# Nanobody replacements at a helical site on OmpH

A phenylalanine stood out among the charged side chains of a helical site on the target, a bacterial OmpH family outer membrane protein.

Target sequence: MEVSTLKLLKTLVVATALTLAAPFSLAQAAEVKIGYVSVAEILKSAPQAEAASKRLEKEFAPRQRGLVEAQKKLRQSEEKLSKDSAVMGESQRRSLEGDIRNQARELKRTSDEFREDFNMRRNEELGKFQKEVLEVINGVAKEEGFDLIVNDGATLYVSPQVDVTKKVLGRLTSK

Starting nanobody: EVQLVESGGGVVQPGGSLRLSCVASRIDFLLFPRAWYRQTPGNQRDWLATIKALQIEKYADSVKGRFTVSRDNAKNTVYLQMNSLRPEDTALYYCRDRHNDYWGQGTLVTVSS

Predicted structure:
């Protein structure tokens, strides 16, 4: 009878110890790791963004020079009318006024087209760059065990431990 | 051909703020780099900041963290926000179109008590 009572006491002590371990496991399972990235700093610093900017400048430079020259031509025609109208024949003056109207209309049309084309190409280059940045961010998130990465938006404070901007930029720079 | 007009200069106390504007007064597409410079008497113009396509912003070390460059393409305007101004920021401030090498006439900023 005493041996049976002693076995019950030993069993009760072991069972109590096991139940105390369970609460610690549940508390650890609720932890979430949040990271931060400054997309604005990446845009300022990444060589891919600089390369895209230079491609756009090179692609559109000839068209911009054409617009500047067309503006110069229009201005020269307007100056000729202003300075020489009193000594022109009526037919010559009317022809110059027609030329000025046509030059102004064409300049506006080509300027509007240039702006539209540049904005389209800029958005295309930005989209390609943003996709590349997102791929790098996802890689960092998997390596570091982040559950969420936020950008500049509503962030008021960021500790250096959660700020992965430099790591992301380093990966972009090494590609 | 292209005319750039700076504005927003004035007199401000140390620690104050000013916002400079650079407006293209003729057909000029603020799609290309724009830069801000400043000049004190007897010195060359010092580069301060550049804004490029894709909102790339570059700053001289002397103004980094205090000055911010931005643009509004709909208004053909580039801005320079200057915060925490110091007496050594007193200068004539210029906007430049580096692609076509055009300069504005400048706007004076004076930082003094």
């Amino acid at each position: 009878m005493e041996v049976s009572t002693l076995k019950l006491l030993k069993t009760l002590v072991v069972a109590t110890a096991l139940t105390l371990a369970a609460p610690f496991s549940l508390a650890q399972a609720a932890e979430v790791k949040i990271g931060y990235v400054s997309v604005a700093e990446i845009l300022k610093s990444a060589p891919q963004a600089e390369a895209a900017s230079k491609r756009l400048e090179k692609e559109f430079a000839p068209r911009q020079r054409g617009l500047v020259e067309a503006q110069k031509k229009l201005r020269q025609s307007e100056e000729k009318l202003s300075k020489d109208s009193a000594v022109m024949g009526e037919s010559q003056r009317r022809s110059l006024e027609g030329d000025i109207r046509n030059q102004a209309r064409e300049l506006k049309r080509t300027s509007d087209e240039f702006r539209e084309d540049f904005n389209m190409r800029r958005n295309e280059e930005l989209g390609k760059f943003q996709k590349e940045v997102l791929e790098v961010i996802n890689g960092v998130a998997k390596e570091e065990g982040f559950d969420l990465i936020v950008n500049d938006g509503a962030t008021l404070y960021v500790s250096p431990q959660v700020d992965v901007t430099k790591k992301v930029l380093g990966r972009l720079t090494s590609k | 051909e292209v005319q750039l007009v700076e504005s927003g200069g004035g007199v401000v106390q140390p620690g104050g703020s000013l916002r400079l504007s650079c407006v293209a007064s003729r057909i000029d597409f603020l799609l290309f780099p724009r830069a801000w410079y400043r000049q004190t008497p007897g010195n060359q113009r010092d580069w301060l900041a550049t804004i490029k396509a894709l909102q790339i912003e570059k700053y001289a070390d002397s103004v980094k963290g205090r000055f911010t460059v931005s643009r509004d393409n709909a208004k053909n305007t580039v801005y320079l926000q200057m915060n925490s101004l110091r007496p050594e920021d007193t200068a004539l401030y210029y906007c430049r179109d580096r692609h076509n090498d055009y300069w504005g006439q400048g706007t004076l900023v004076t930082v003094s008590s």

All structures and binding effects here were inferred by computation, not measured. Numbering ran sequentially along each chain, without an antibody scheme. Replacements were made in the binder, and each mutant was compared with the parent sequence, the best design so far.

## 1. P33K

Binder Pro33, in CDR1, rested against target Glu57. The mutant ranked better than the start and became the parent sequence. Lys33 formed a salt bridge with that glutamate, and CDR1 gained backbone hydrogen bonds to target Gln64, Gln71 and Arg115. Charge pairing probably helped seat the loop.

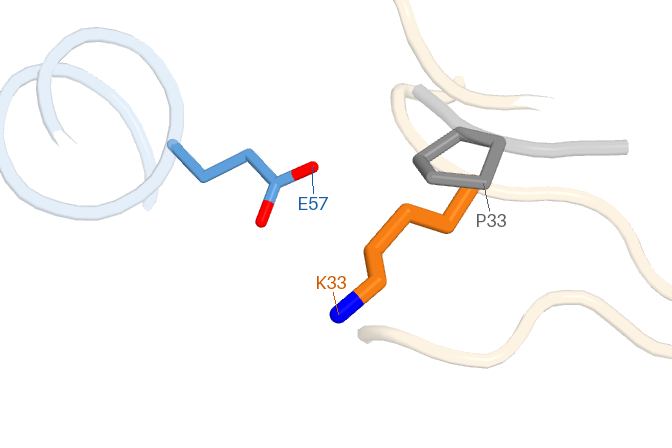
P33K beside target Glu57, with the old side chain gray, the new one orange and the target blue. Only one of the repeated predictions is pictured each time, with dashes for its possible hydrogen bonds; the discussion ignores those that don't recur across predictions.

## 2. K52R

In CDR2, Lys52 paired with target Glu50. The ranking was essentially unchanged, and lysine stayed. Arg52 bridged to target Glu57 while binder Lys33 lost that partner, suggesting that competition offset new backbone bonds from CDR2.

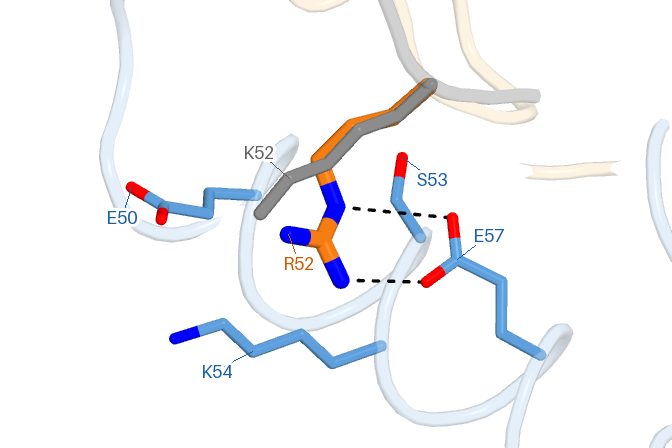
K52R with target Glu50, Lys54 and Glu57.

## 3. L30F, L54N, E57I

Binder Leu30 touched target Gln64 and Phe118. In CDR2, Leu54 nestled among target Ala52, Leu56, Arg122 and Leu126, and binder Glu57 paired with target Lys44. This mutant ranked far worse. No reliable pose emerged; polar asparagine in a largely hydrophobic patch was one possible cause.

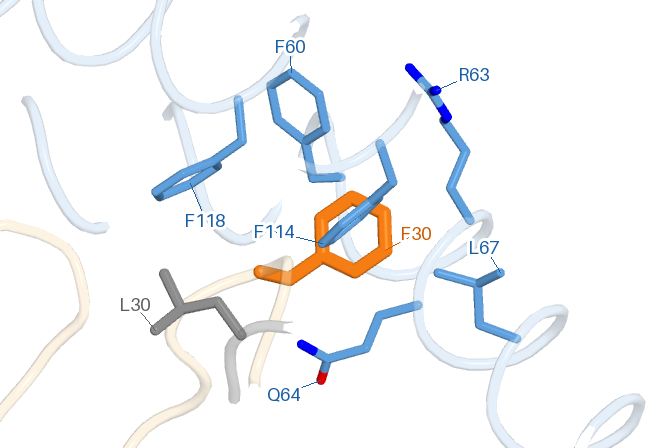
L30F overlaid on the parent pose, near target Gln64 and Phe118.

## 4. E57T

Binder Glu57 held a salt bridge to target Lys44. With threonine, the design ranked worse. The shorter, neutral side chain only grazed the lysine, and CDR1 lost backbone bonds, both plausible costs.

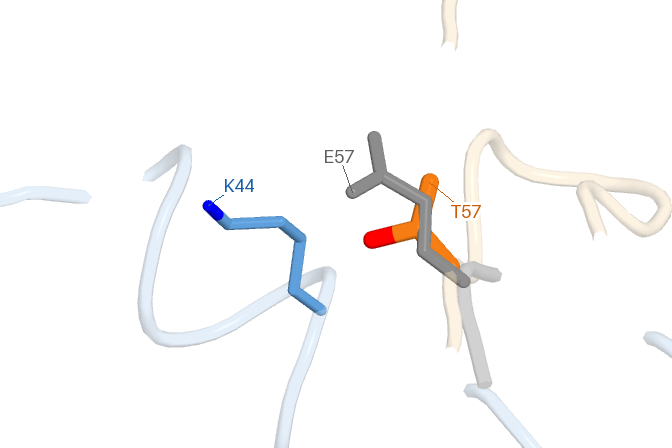
E57T beside target Lys44.

## 5. F32L

Phe32 in CDR1 lay against target Glu57, Phe60, Gln64, Phe114 and Phe118. Leucine ranked about level and was not adopted. It kept those contacts except Phe114, so an aliphatic group apparently sufficed.

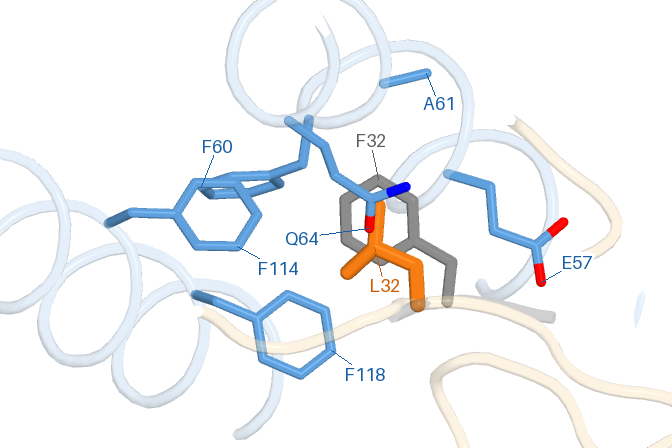
F32L among target Phe60, Phe114 and Phe118.

## 6. F29L, L31I, L54S

Binder Phe29 contacted target Gln64, Leu67, Val68 and Phe114; binder Leu31 brushed target Gln64, and binder Leu54 filled its hydrophobic patch. The combination ranked far worse. It could not be placed confidently, perhaps because position 54 again turned polar.

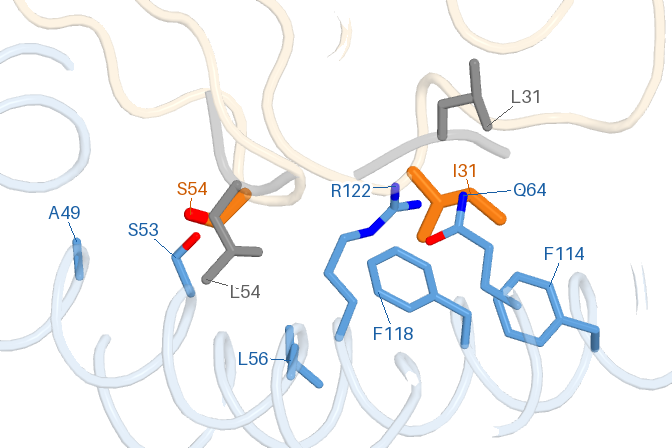
L54S and L31I with target Leu56, Gln64 and Arg122.

## 7. F29W, I56Y, Y102K

Binder Phe29 and CDR3's Tyr102 both touched target Val68, while CDR2's Ile56 covered target Ala49 and Glu50. Together the replacements ranked worse. Tyr56 spread over more of the target, but Trp29 and Lys102 largely disengaged and CDR1 lost backbone bonds, which probably outweighed that gain.

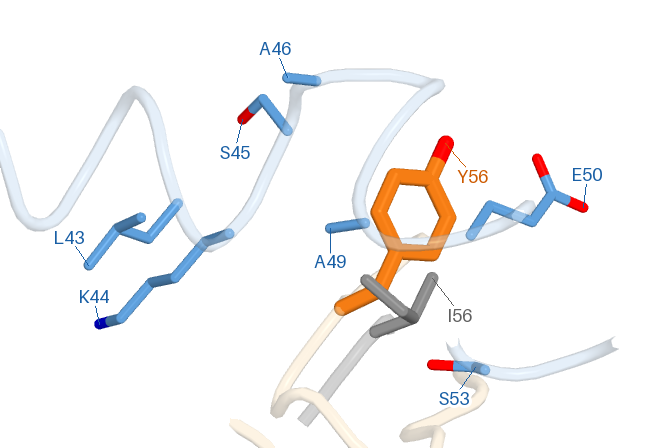
I56Y near target Lys44, Ala49 and Glu50.

## 8. K33A, K52R, A53W

Binder Lys33, Lys52 and Ala53 met target Glu57, Glu50 and Phe118, respectively. The mutant ranked worse than the parent sequence. Trp53 reached target Arg122, and Arg52 took over the Glu57 bridge but approached target Lys54. Lost charge pairing and repulsion may both have contributed.

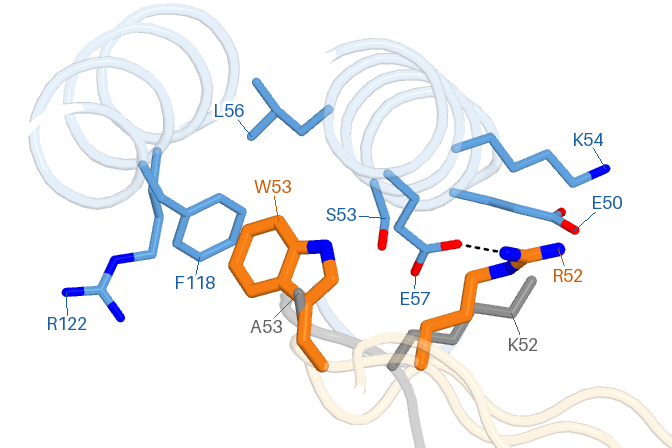
A53W and K52R with target Lys54, Glu57, Phe118 and Arg122.

## 9. D28W, K52H

Asp28 in CDR1 hydrogen-bonded to target Ser111 and, through its backbone, Arg115; binder Lys52 paired with target Glu50. A far worse ranking followed. The pose was uncertain, possibly because both loops had lost polar anchors.

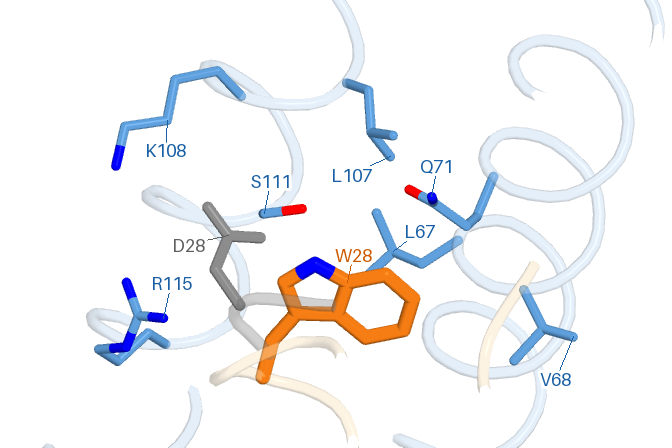
D28W overlaid on the parent pose, near target Ser111 and Arg115.

## 10. R26N, L31F, Y102S

The backbone of CDR1's Arg26 bonded to target Gln71, binder Leu31 skimmed target Gln64, and binder Tyr102 touched target Val68. This set ranked far worse. Phe31 gained packing around target Phe114 and Phe118, evidently too little to offset the lost Val68 contact and CDR1 backbone bonds.

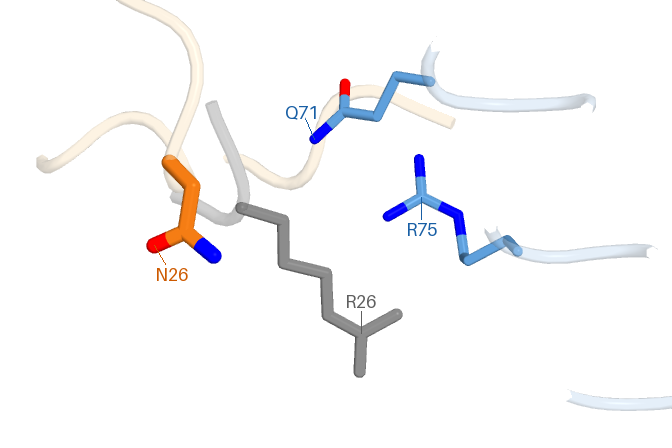
R26N beside target Gln71 and Arg75.

## 11. L31E, F32Y

Binder Leu31 made little contact, whereas its neighbour Phe32 sat in the target's phenylalanine cluster. The pair ranked far worse. Glu31 hardly engaged, and Tyr32 lost target Phe60 and Phe114. Added polarity probably suited this oily surface poorly.

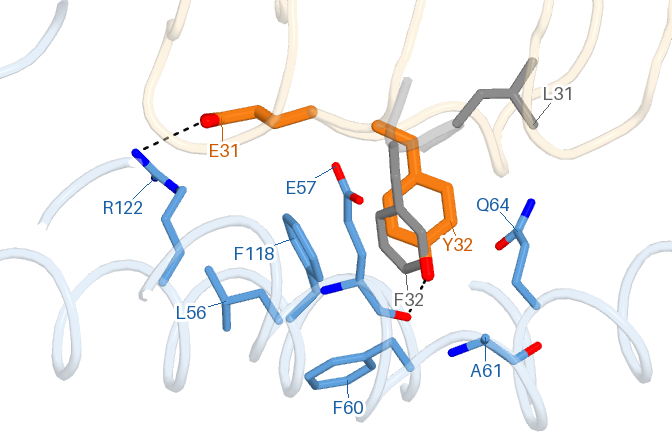
F32Y and L31E with target Phe60, Gln64 and Phe118.

## 12. I56R

Binder Ile56 lay over target Ala49 and Glu50. Arginine there ranked far worse. No dependable pose remained to explain this, though a long cation may have fitted badly near target Lys44.

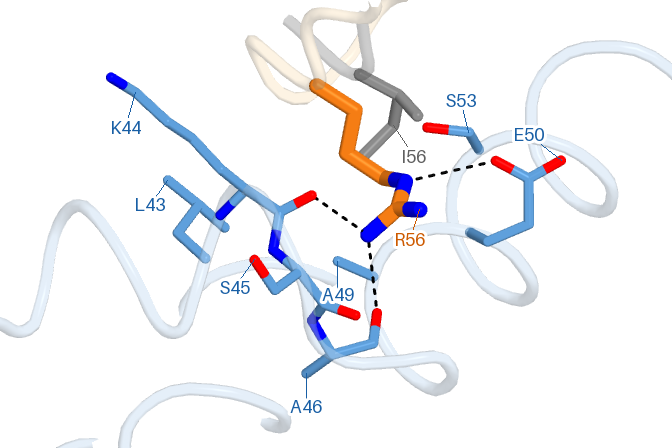
I56R near target Lys44, Ala49 and Glu50.

## 13. L54A, N100G

Binder Leu54 reached target Leu56 and Leu126, and CDR3's Asn100 hydrogen-bonded to target Gln64. Trimming both ranked far worse. The binder had no trustworthy placement, and either lost interaction could have been responsible.

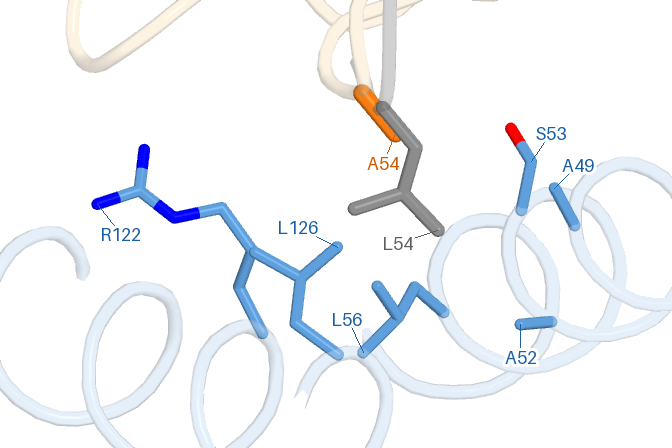
L54A overlaid on the parent pose, near target Leu56 and Leu126.

## 14. F32Y, E57D, H99L

Binder Phe32 occupied the aromatic cluster, binder Glu57 paired with target Lys44, and CDR3's His99 touched target Ala61. The mutant ranked far worse, with its pose unresolved. Tyr32 was again a suspect, although it was never tested alone.

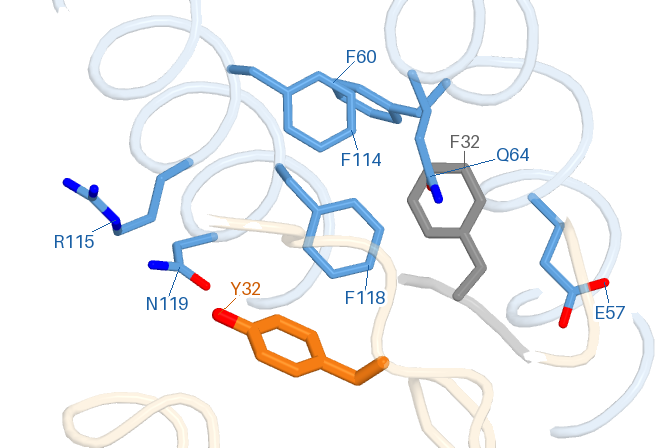
F32Y among target Phe60, Phe114 and Phe118.

## 15. F29Y, L30I, H99I

Binder Phe29 lay along target Leu67 and Val68, binder Leu30 on target Phe118, and binder His99 on target Ala61. This mutant ranked better, and all three replacements entered the parent sequence. Tyr29 added target Ser111, Ile30 made only glancing contact, and Ile99 extended across target Glu57, Ala61, Gln64 and Arg65. Broader CDR3 packing may have helped, but no replacement was isolated.

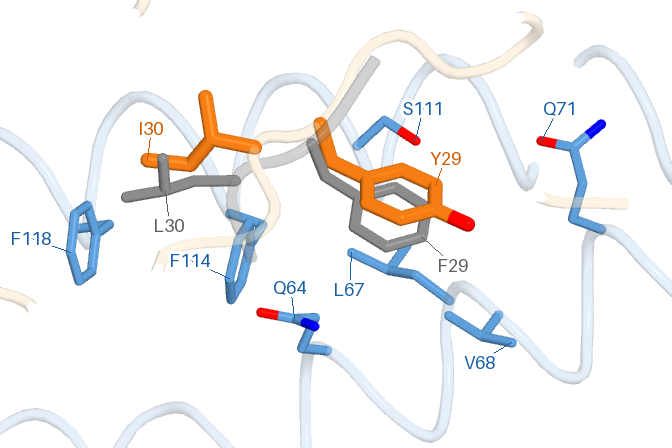
F29Y and L30I with target Leu67, Ser111 and Phe118.

## 16. F32I, L54V, I56T

Binder Phe32 and Leu54 filled their hydrophobic patches, and binder Ile56 touched target Ala49. The result ranked far worse. Ile32 lost steady contact, Val54 reached only target Ser53, and Thr56 scarcely engaged, suggesting that these smaller side chains could not sustain the packing.

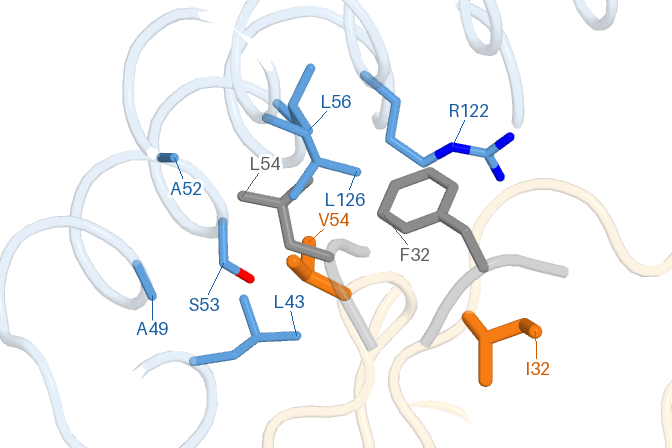
L54V and F32I with target Ser53, Leu56 and Leu126.

## 17. I56V, E57T

Binder Ile56 touched target Ala49, while binder Glu57 bridged to target Lys44. The double replacement ranked better and was carried forward. Val56 contacted target Ala49, Glu50 and Ser53, and Thr57 made a backbone-to-backbone hydrogen bond with target Lys44. Since E57T alone had ranked worse earlier, its effect may have depended on the smaller neighbour or the changed parent sequence.

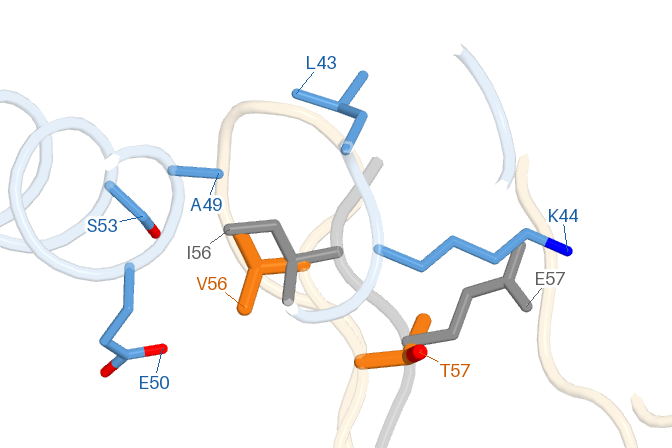
I56V and E57T with target Lys44, Ala49 and Ser53.

## 18. A53V

Binder Ala53 sat against target Ser53 and Leu56. Valine ranked worse, so alanine stayed. Val53 added target Phe118, but CDR1 lost some packing and its salt bridge from Asp28 to target Lys108. The extra bulk probably shifted the binder.

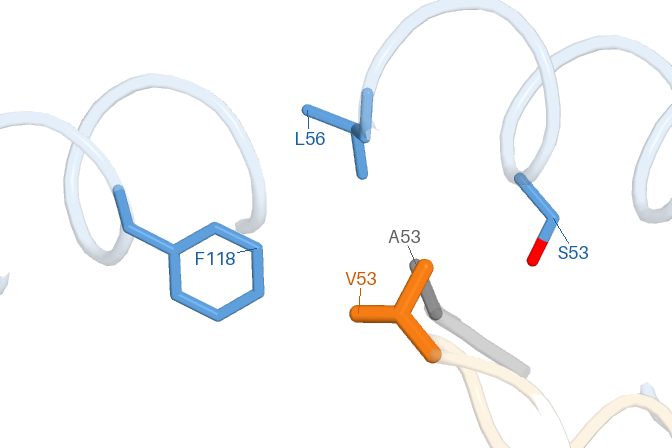
A53V with target Ser53, Leu56 and Phe118.

## The final design and the target's preferences

Mutant 17 was the overall best, carrying F29Y, L30I, P33K, I56V, E57T and H99I. It ranked far better than the start, with a confidently predicted interface.

Final sequence: EVQLVESGGGVVQPGGSLRLSCVASRIDYILFKRAWYRQTPGNQRDWLATIKALQVTKYADSVKGRFTVSRDNAKNTVYLQMNSLRPEDTALYYCRDRINDYWGQGTLVTVSS

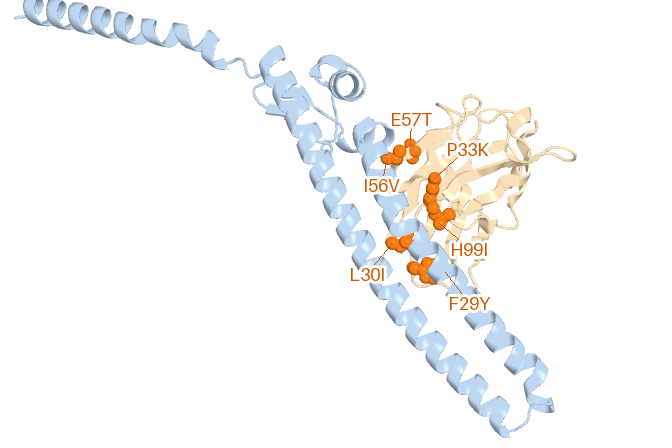
The final complex, with the target pale blue, the binder pale orange and changed side chains as orange spheres.

The predictions favored hydrophobic anchors flanked by matched charges. Binder position 32 suited phenylalanine or leucine against target Phe60 and Phe118, and position 54 suited leucine against target Leu56 and Leu126, although it was only ever changed in combination. Binder Lys33, Lys52 and Asp28 paired with target Glu57, Glu50 and Lys108, respectively.

Around these anchors, the favored binder had Tyr29, Ile99 and Tyr102 along the helices, a small Ala53, and compact Val56 together with Thr57. The predictions argued against extra bulk at 53 and arginine at 56 and, less certainly because other replacements accompanied them, against smaller or polar residues at 54, tyrosine at 32 and tryptophan at 28 or 29.